Sequence edits to a 75-residue minibinder against pyridoxal phosphate homeostasis protein

The target is pyridoxal phosphate homeostasis protein from Synergistales, possibly a single domain of it.

Target sequence: MVIEVISMNVAKIKERIADAAIKAGRKPEEIKIVAATKTRTLEEMIAVAKSGVYAIGENRVQEAMAKKNSWPEDVRIPWHFIGTLQRNKARKAIDIFDCIQSVNSSTLADTLQRIAKEKNKKLECMVEVNISGEESKQGVDPGDVEALVEHVLNDCDCLKLIGLMGMAPLTEKEFEIRRSFALLRELCSKLEESLQIRLPELSMGMSDDFEYAIMEGSTMVRIGTALFGPRR

Starting binder sequence: QEEAIRRYLASPEFRRDVRELRRERRRLSRGSGMSRAQEFSALVVDVRIAANRAYGLEFDDDEVFQELLAAIAAA

Backbone model:
Amino acid sequence: MVIEVISMNVAKIKERIADAAIKAGRKPEEIKIVAATKTRTLEEMIAVAKSGVYAIGENRVQEAMAKKNSWPEDVRIPWHFIGTLQRNKARKAIDIFDCIQSVNSSTLADTLQRIAKEKNKKLECMVEVNISGEESKQGVDPGDVEALVEHVLNDCDCLKLIGLMGMAPLTEKEFEIRRSFALLRELCSKLEESLQIRLPELSMGMSDDFEYAIMEGSTMVRIGTALFGPRR
Amino acid sequence: QEEAIRRYLASPEFRRDVRELRRERRRLSRGSGMSRAQEFSALVVDVRIAANRAYGLEFDDDEVFQELLAAIAAA
């Protein structure tokens, strides 16, 4: 059964997380699983939500809206937005998501702030940083991150900044993958010190590199294929 | 992308896909307590997933999404 396969895959991922955490001198409980549910059916998403992951993560607002409309009320789990958020979809996103991990400009932050204020809501968010070294990839350039974080802290009081998010470059070289995750961790630590704030979350690591991300300090991993198995 | 989407929505393949997915959705939702509106939203998810898997199509733009809704309702 698809449900039994998903439950088994979640258990296997949790074991790999625990092994990586222990090797890194960390407690397994420090790492949260965000199930990347793009292109997954409602039935697959409900199954993974009941299997002990921390949150579901969606990449597209319209897909998430359709899924949310049919979501069973008795299955309670945080919803995270982990894709690129266009400003014109921000209002719908605030209605759907508990956290937006992909804030990448002051303009987007201001749009989210205005809408959150209108709705009398507080919204958790993370700044997405381009740690891949590839110009065409998503996220704020590392050199521009501090200015964006300061903008959010000073001007966006409806946004609760809880951390940073990033994706490693597409490579098989462990050194390159770990260096990019270390960059995100080091940037986070620098911001905490220079701005006198807490940024407790590092959302980094996906199906093929989450053990490396854990070794470099990840607190959230975004897992898709490894949870849901092959498509039929 | 928009042109490929509209070509698909007008195609006999789309009508066949929706017919099959509607049948399967009714089976999956039997006894679930879903309203008719919730079943329609679930069917929309089913169609989006199938189109993405088969043809790489994405329905992210609001205008394109509304075209999808209308096309499913008409199919």

The structures and binding effects below are all computed, plausible estimates from a structure prediction model rather than measurements.

Step 1. Entry Y55F — predicted effect: neutral for binding. The best design so far remains the starting design. Y55 lies on helix 3 of the binder and has no steady contact with the target, and the phenylalanine that replaces it has none either. The edit removes one hydroxyl group and keeps the aromatic ring. Elsewhere, the side chain of binder R53 no longer shows its hydrogen bond to the backbone of target T39. The near-unchanged result probably reflects how little position 55 has to do with the target.

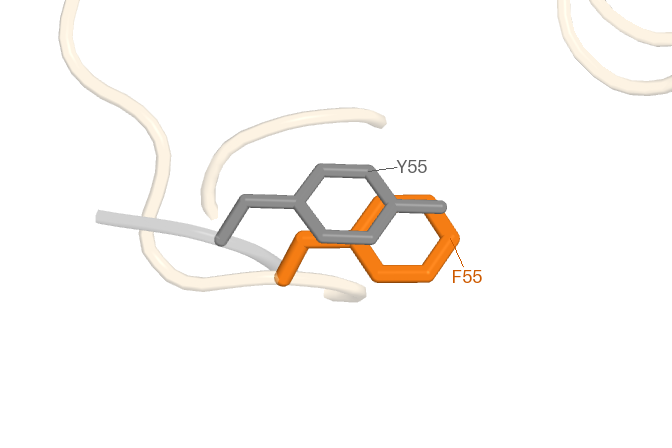
Close-up of Y55F, with the old side chain in gray and the new one in orange; no target residue, which would be blue, is close enough to be drawn. Dashes in these pictures mark polar contacts in a single prediction; some don't hold up in repeat predictions, and the text doesn't count them.

Step 2. Note on D60L: predicted binding goes down. The starting design is kept. D60 sits in the loop between helices 3 and 4 of the binder. There it packs against target R60 and forms a salt bridge with it, while its backbone hydrogen-bonds to target K89. With leucine, the model finds no placement it trusts, so no replacement contacts can be described. A likely reason is charge: leucine is hydrophobic and cannot pair with the positive side chain of R60.

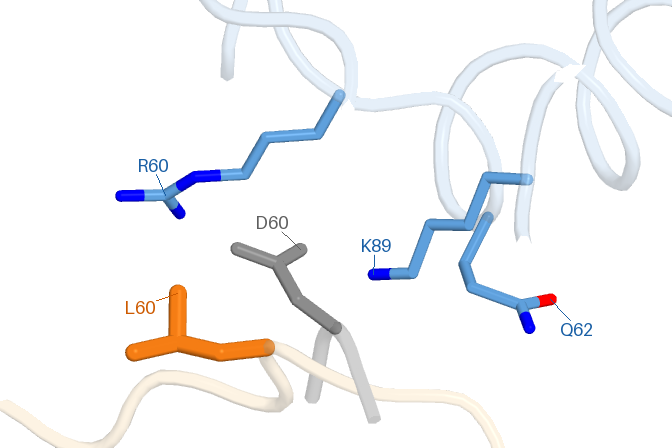
Close-up of D60L, with target residues R60, Q62 and K89.

Step 3. D61W seems to diminish affinity, as far as the prediction goes. The best design so far is unchanged. D61 is the next residue in the same binder loop and only grazes target K89. Tryptophan is far larger and carries no charge, and the model does not place it with confidence. Since D61 contributes so little contact of its own, the contacts do not explain the loss; crowding by the bulky ring is one possibility.

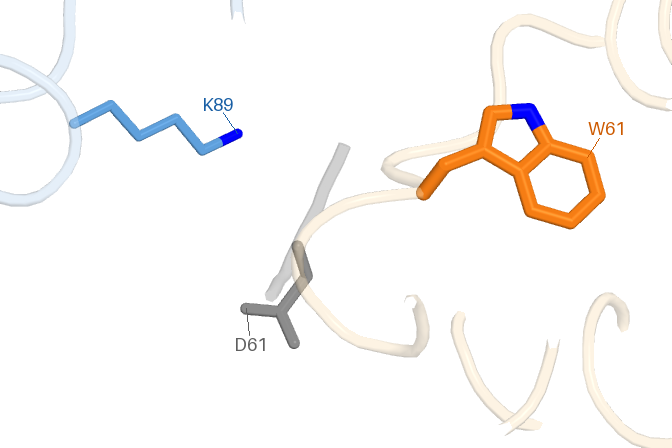
Close-up of D61W, with the variant laid onto the earlier design's pose and target residue K89 shown.

Step 4. Basically, R53S pushes predicted binding downward. The starting design is carried on. R53, on helix 3 of the binder, has a side chain that hydrogen-bonds to the backbone of target T39 and forms a salt bridge with target E44, although it also lies near the like-charged target R40. No reliable pose emerges for the serine version. Serine is short and uncharged, so it presumably cannot replace the salt bridge to E44.

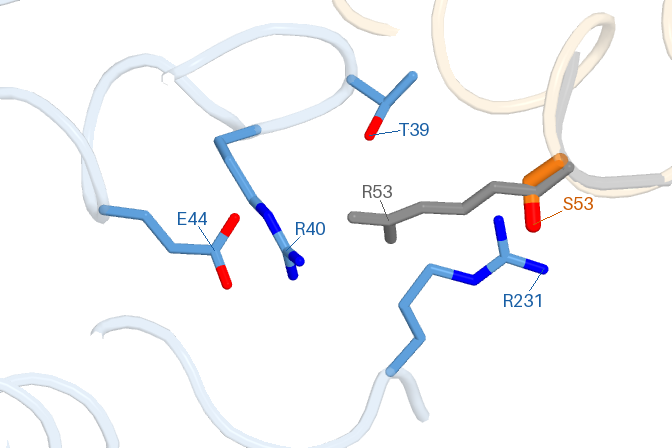
Close-up of R53S, with the variant laid onto the earlier design's pose and target residues T39, R40, E44 and R231 shown.

Step 5. Entry D60Y — predicted effect: unfavorable for binding. The best design so far still has D60. That aspartate's packing and salt bridge with target R60, and its backbone hydrogen bond to target K89, are the contacts at stake. Tyrosine brings a large aromatic ring with a polar hydroxyl but no negative charge, and its pose is uncertain. As with leucine here, the missing charge is the simplest explanation.

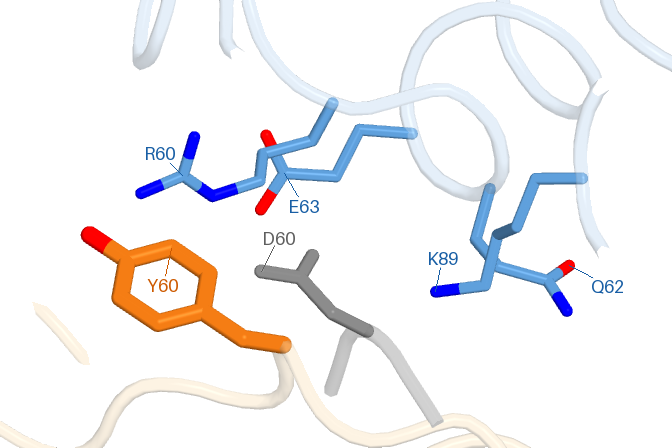
Close-up of D60Y, with target residues R60, Q62, E63 and K89.

Step 6. Note on Q38R: predicted binding goes down. The starting design stays in place. Q38 is near the start of helix 3 of the binder, where its backbone, not its side chain, hydrogen-bonds to target S70. Arginine is longer and positively charged, and the model cannot settle how it would sit. Any amino acid at this position has the backbone group, so the listed contact does not explain the loss directly; the extra size and charge may fit poorly here.

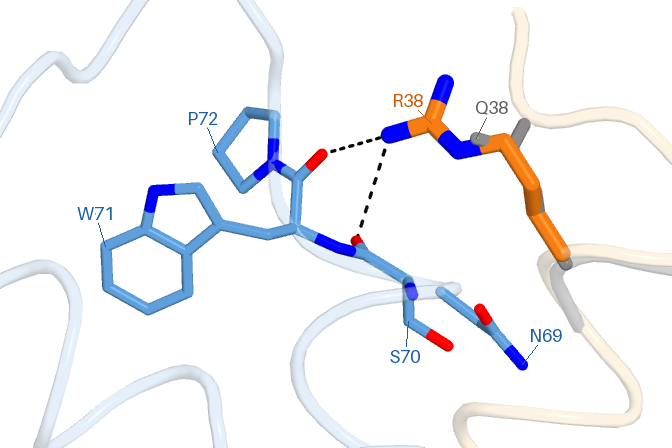
Close-up of Q38R, with target residues N69, S70, W71 and P72.

Step 7. E58A + D62K seems to diminish affinity in the prediction. Neither edit is kept. E58, in the binder's loop, forms a salt bridge with target R60. D62, at the start of helix 4, hydrogen-bonds to target Q62 and forms a salt bridge with target K92. The doubly edited design has no dependable pose. Alanine removes one negative charge and lysine reverses another opposite positive target residues, which probably hurts, but the pair does not show how much each edit contributes.

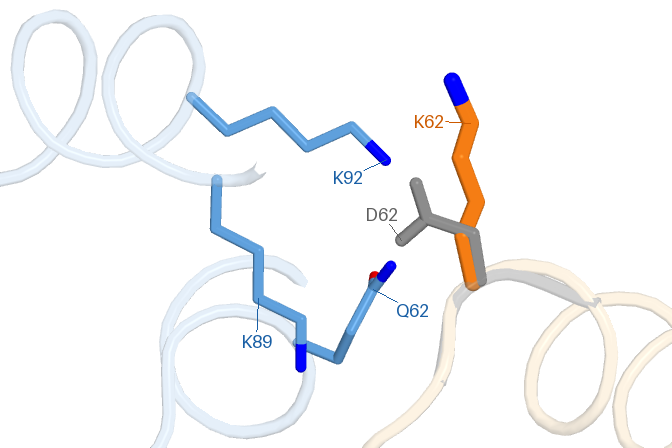
Close-up of D62K, with the variant laid onto the earlier design's pose and target residues Q62, K89 and K92 shown.

Step 8. Basically, F65L pushes predicted binding downward. The best design so far keeps F65. This helix 4 residue of the binder packs against target Q62 and M65, both on a target helix. Leucine is also hydrophobic but is smaller and has no aromatic ring, and no trustworthy placement is found for it. The result suggests that greasiness alone is not enough here and that the ring itself matters.

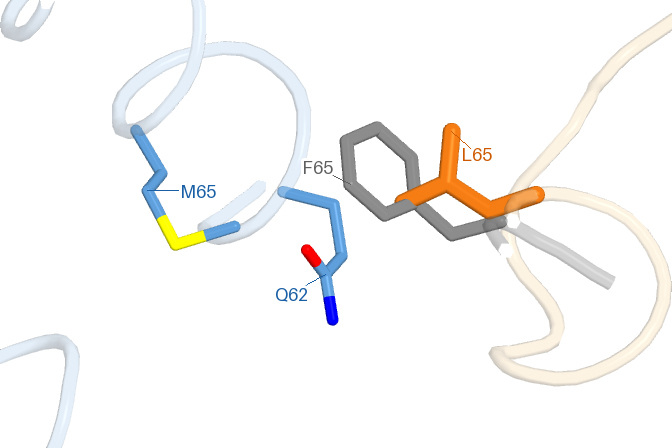
Close-up of F65L, with target residues Q62 and M65.

Step 9. Entry S41Y — predicted effect: strongly favorable for binding. S41Y is carried forward in the new best design so far. On helix 3 of the binder, S41 merely brushes target A66, N69 and S70; Y41 packs against all three. The surrounding hydrogen bonds shift too. The backbones of Q38 and A42 lose theirs to target S70, while the Q38 side chain gains one to the backbone of target W71. The broad aromatic surface of tyrosine plausibly accounts for the large gain, outweighing the lost backbone bonds.

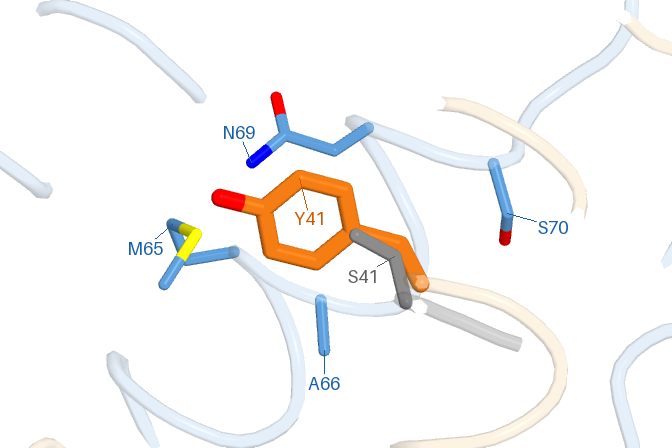
Close-up of S41Y, with target residues M65, A66, N69 and S70.

Step 10. Note on R53N: predicted binding goes down. The best design so far, with Y41, keeps R53. In this design R53 packs against target R232, in a loop. Asparagine still packs there, and its side chain gains a hydrogen bond to the backbone of R232. Judged by these contacts alone, the edit should do no harm, so they do not explain the loss. Asparagine is shorter than arginine and has no charge, which may matter in ways the contacts do not show.

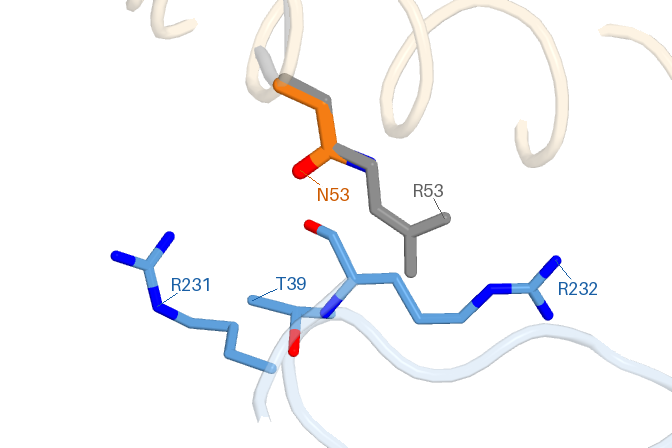
Close-up of R53N, with target residues T39, R231 and R232.

Step 11. Q38R + Y41A seems to diminish affinity greatly, by prediction. Both edits are dropped. The Q38 side chain now packs against target S70 and hydrogen-bonds to the backbone of target W71, while Y41 packs against target A66, N69 and S70. The double variant has no convincing pose. Alanine removes the aromatic ring, and arginine puts a charge where a neutral side chain sits. Either could contribute, and their shares cannot be separated.

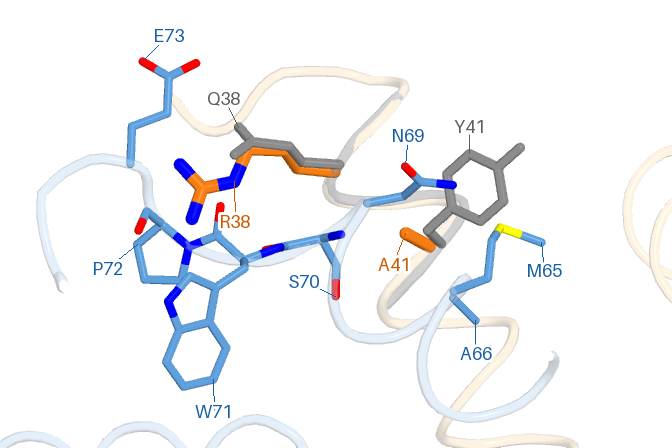
Close-up of Q38R + Y41A, with the variant laid onto the earlier design's pose and target residues M65, A66, N69, S70, W71, P72 and E73 shown.

Step 12. Basically, F65R pushes predicted binding sharply downward. The best design so far is unchanged. F65 on helix 4 of the binder still packs against target Q62 and M65. Arginine is long and positively charged, and the model cannot place it with confidence. The likely problem is the loss of an aromatic, hydrophobic surface beside M65, which a charged side chain does not replace.

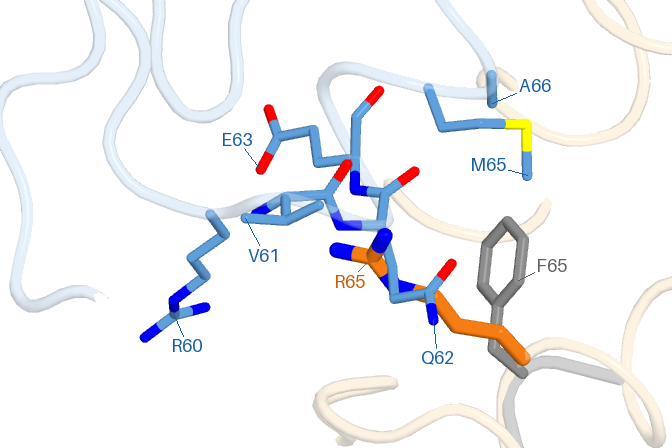
Close-up of F65R, with the variant laid onto the earlier design's pose and target residues R60, V61, Q62, E63, M65 and A66 shown.

Step 13. Entry Y41K — predicted effect: strongly unfavorable for binding. Y41 is retained. This residue on helix 3 of the binder packs against target A66, N69 and S70. Lysine has length but no ring, and it carries a positive charge; no firm pose results. The large drop from this single edit supports the inference that the aromatic surface of tyrosine is what suits this patch.

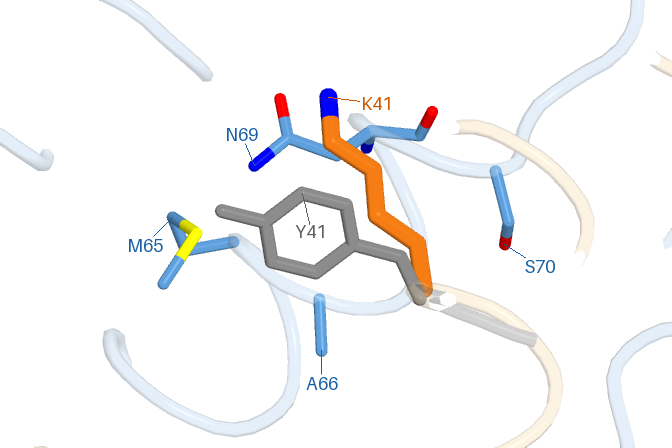
Close-up of Y41K, with the variant laid onto the earlier design's pose and target residues M65, A66, N69 and S70 shown.

Step 14. Note on L28F + V44A: predicted binding goes down by a wide margin. Neither edit is carried forward. L28, on helix 2 of the binder, lightly touches target E43, and V44, on helix 3, lightly touches target A66. The double variant yields no settled pose. One edit enlarges a hydrophobic side chain and the other trims one. Contacts this slight do not explain so large a loss, and it cannot be assigned to either edit.

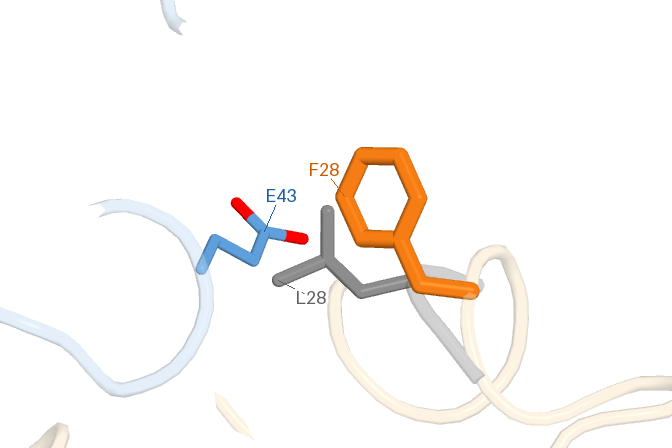
Close-up of L28F, with target residue E43.

Step 15. A37E + E58D seems to enhance affinity, according to the prediction. Both edits join S41Y in the new best design so far. Position 37, on helix 3 of the binder, has no steady target contact before or after. In the binder's loop, aspartate at 58 keeps the salt bridge that glutamate made with target R60, using a side chain one carbon shorter. R53 now also lies near the like-charged target R232, which would not be expected to help. The contacts do not explain the gain, and neither edit is tested alone.

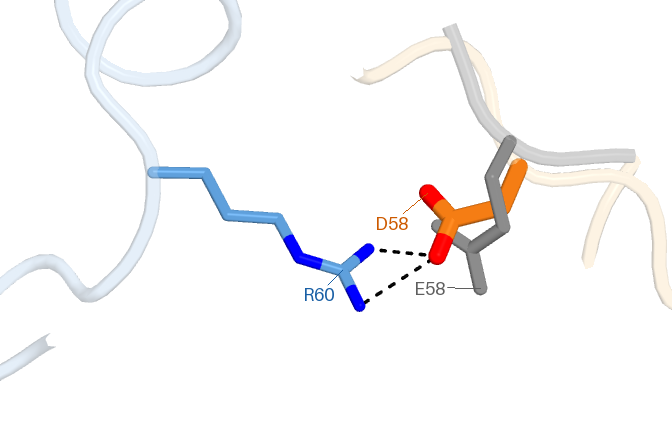
Close-up of E58D, with target residue R60.

Step 16. Basically, Q38E + F65N pushes predicted binding far downward. The best design so far keeps Q38 and F65. The Q38 side chain packs against target S70 and hydrogen-bonds to the backbone of target W71; F65 packs against target Q62 and M65. With both replaced, no pose is reliable. Glutamate adds a negative charge at 38, and asparagine swaps an aromatic ring for a small polar group at 65. The second change probably costs packing, but the pair leaves the division of blame open.

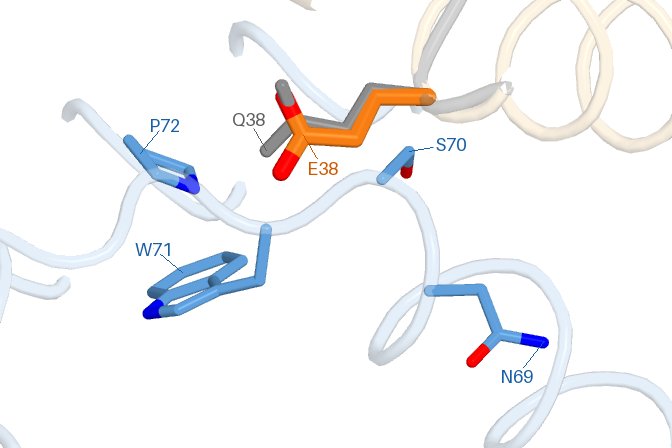
Close-up of Q38E, with the variant laid onto the earlier design's pose and target residues N69, S70, W71 and P72 shown.

Step 17. Entry R48M — predicted effect: strongly favorable for binding. R48M is carried forward with S41Y, A37E and E58D. On helix 3 of the binder, R48 packs against target E63 and forms a salt bridge with it, but also lies near the like-charged target R60. Methionine gives up the salt bridge, keeps the packing on E63, and removes the repulsion. Elsewhere, the D60 side chain gains a hydrogen bond to the backbone of target V61. Relief from the clash of charges with R60 is a reasonable, though unproven, explanation.

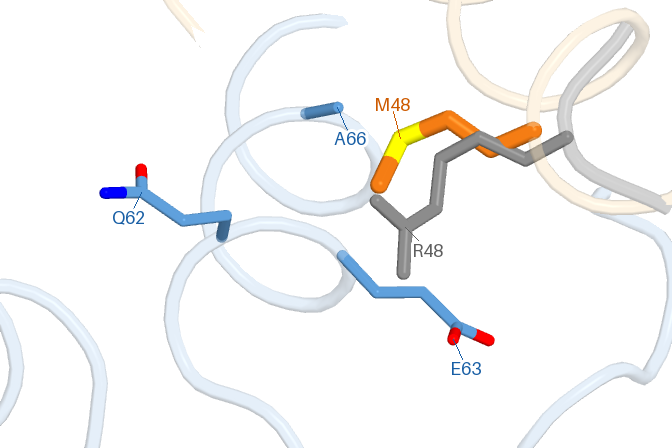
Close-up of R48M, with target residues Q62, E63 and A66.

Step 18. Note on F59L: predicted binding goes down. The best design so far keeps F59. This binder loop residue lightly touches target Q62, and leucine has no steady contact at all. Other contacts move as well: R53 no longer packs against target R232, D62 loses its salt bridge with target K92, and the D60 side chain exchanges its hydrogen bond to the backbone of V61 for one to the backbone of E63. The smaller, non-aromatic leucine may support the loop less well.

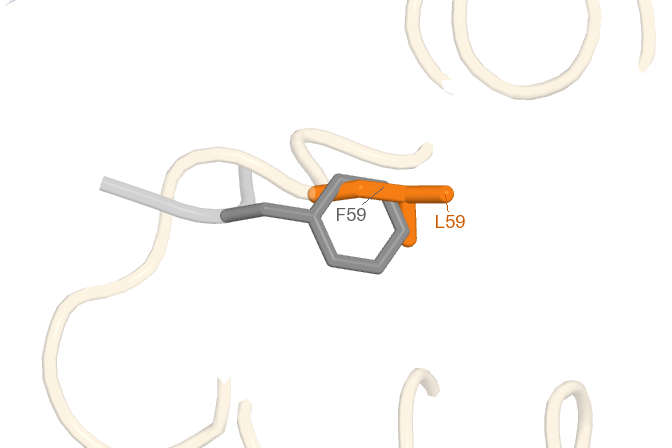
Close-up of F59L; no target residue is close enough to be drawn.

The overall best is the design from step 17, which carries S41Y, A37E, E58D and R48M and is predicted to bind far better than the starting design.

Final binder sequence: QEEAIRRYLASPEFRRDVRELRRERRRLSRGSGMSREQEFYALVVDVMIAANRAYGLDFDDDEVFQELLAAIAAA

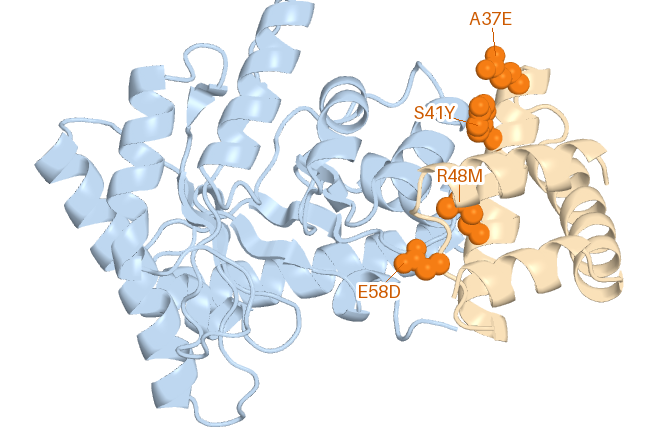
The whole final complex, with the target in pale blue, the binder in pale orange, and the side chains that differ from the start as orange spheres.

What this target wants from a binder, as far as the predictions favor it, is aromatic packing on one side and well-placed negative charge on the other. The target helix carrying Q62, M65, A66 and N69 favors aromatic rings: tyrosine at binder position 41 and phenylalanine at 65. Lysine at 41 and leucine or arginine at 65 all fare worse, and the paired edits that bring in alanine at 41 or asparagine at 65 agree without proving it.

The positive target residues R60, K89 and K92 favor acidic side chains in and beside the binder's loop. Aspartate at 60 is the clearest case, since both leucine and tyrosine fail there. Acidic residues at 58 and 62 fit the same pattern, but the evidence against replacing them comes from a joint edit. Near E63 and R60, uncharged, flexible methionine at 48 is favored over arginine, so a salt bridge is not always worth keeping when a like charge is close by.

Arginine at 53 is favored over serine and asparagine, though the contacts only partly show why. Glutamine at 38 is best left alone: arginine there is predicted to hurt, and glutamate does so in company with another edit. Phenylalanine at 59 and aspartate at 61 also look worth keeping despite their faint contacts. The main things to avoid are losing the rings at 41 and 65, losing the negative charge at 60, and placing positive charge beside R60.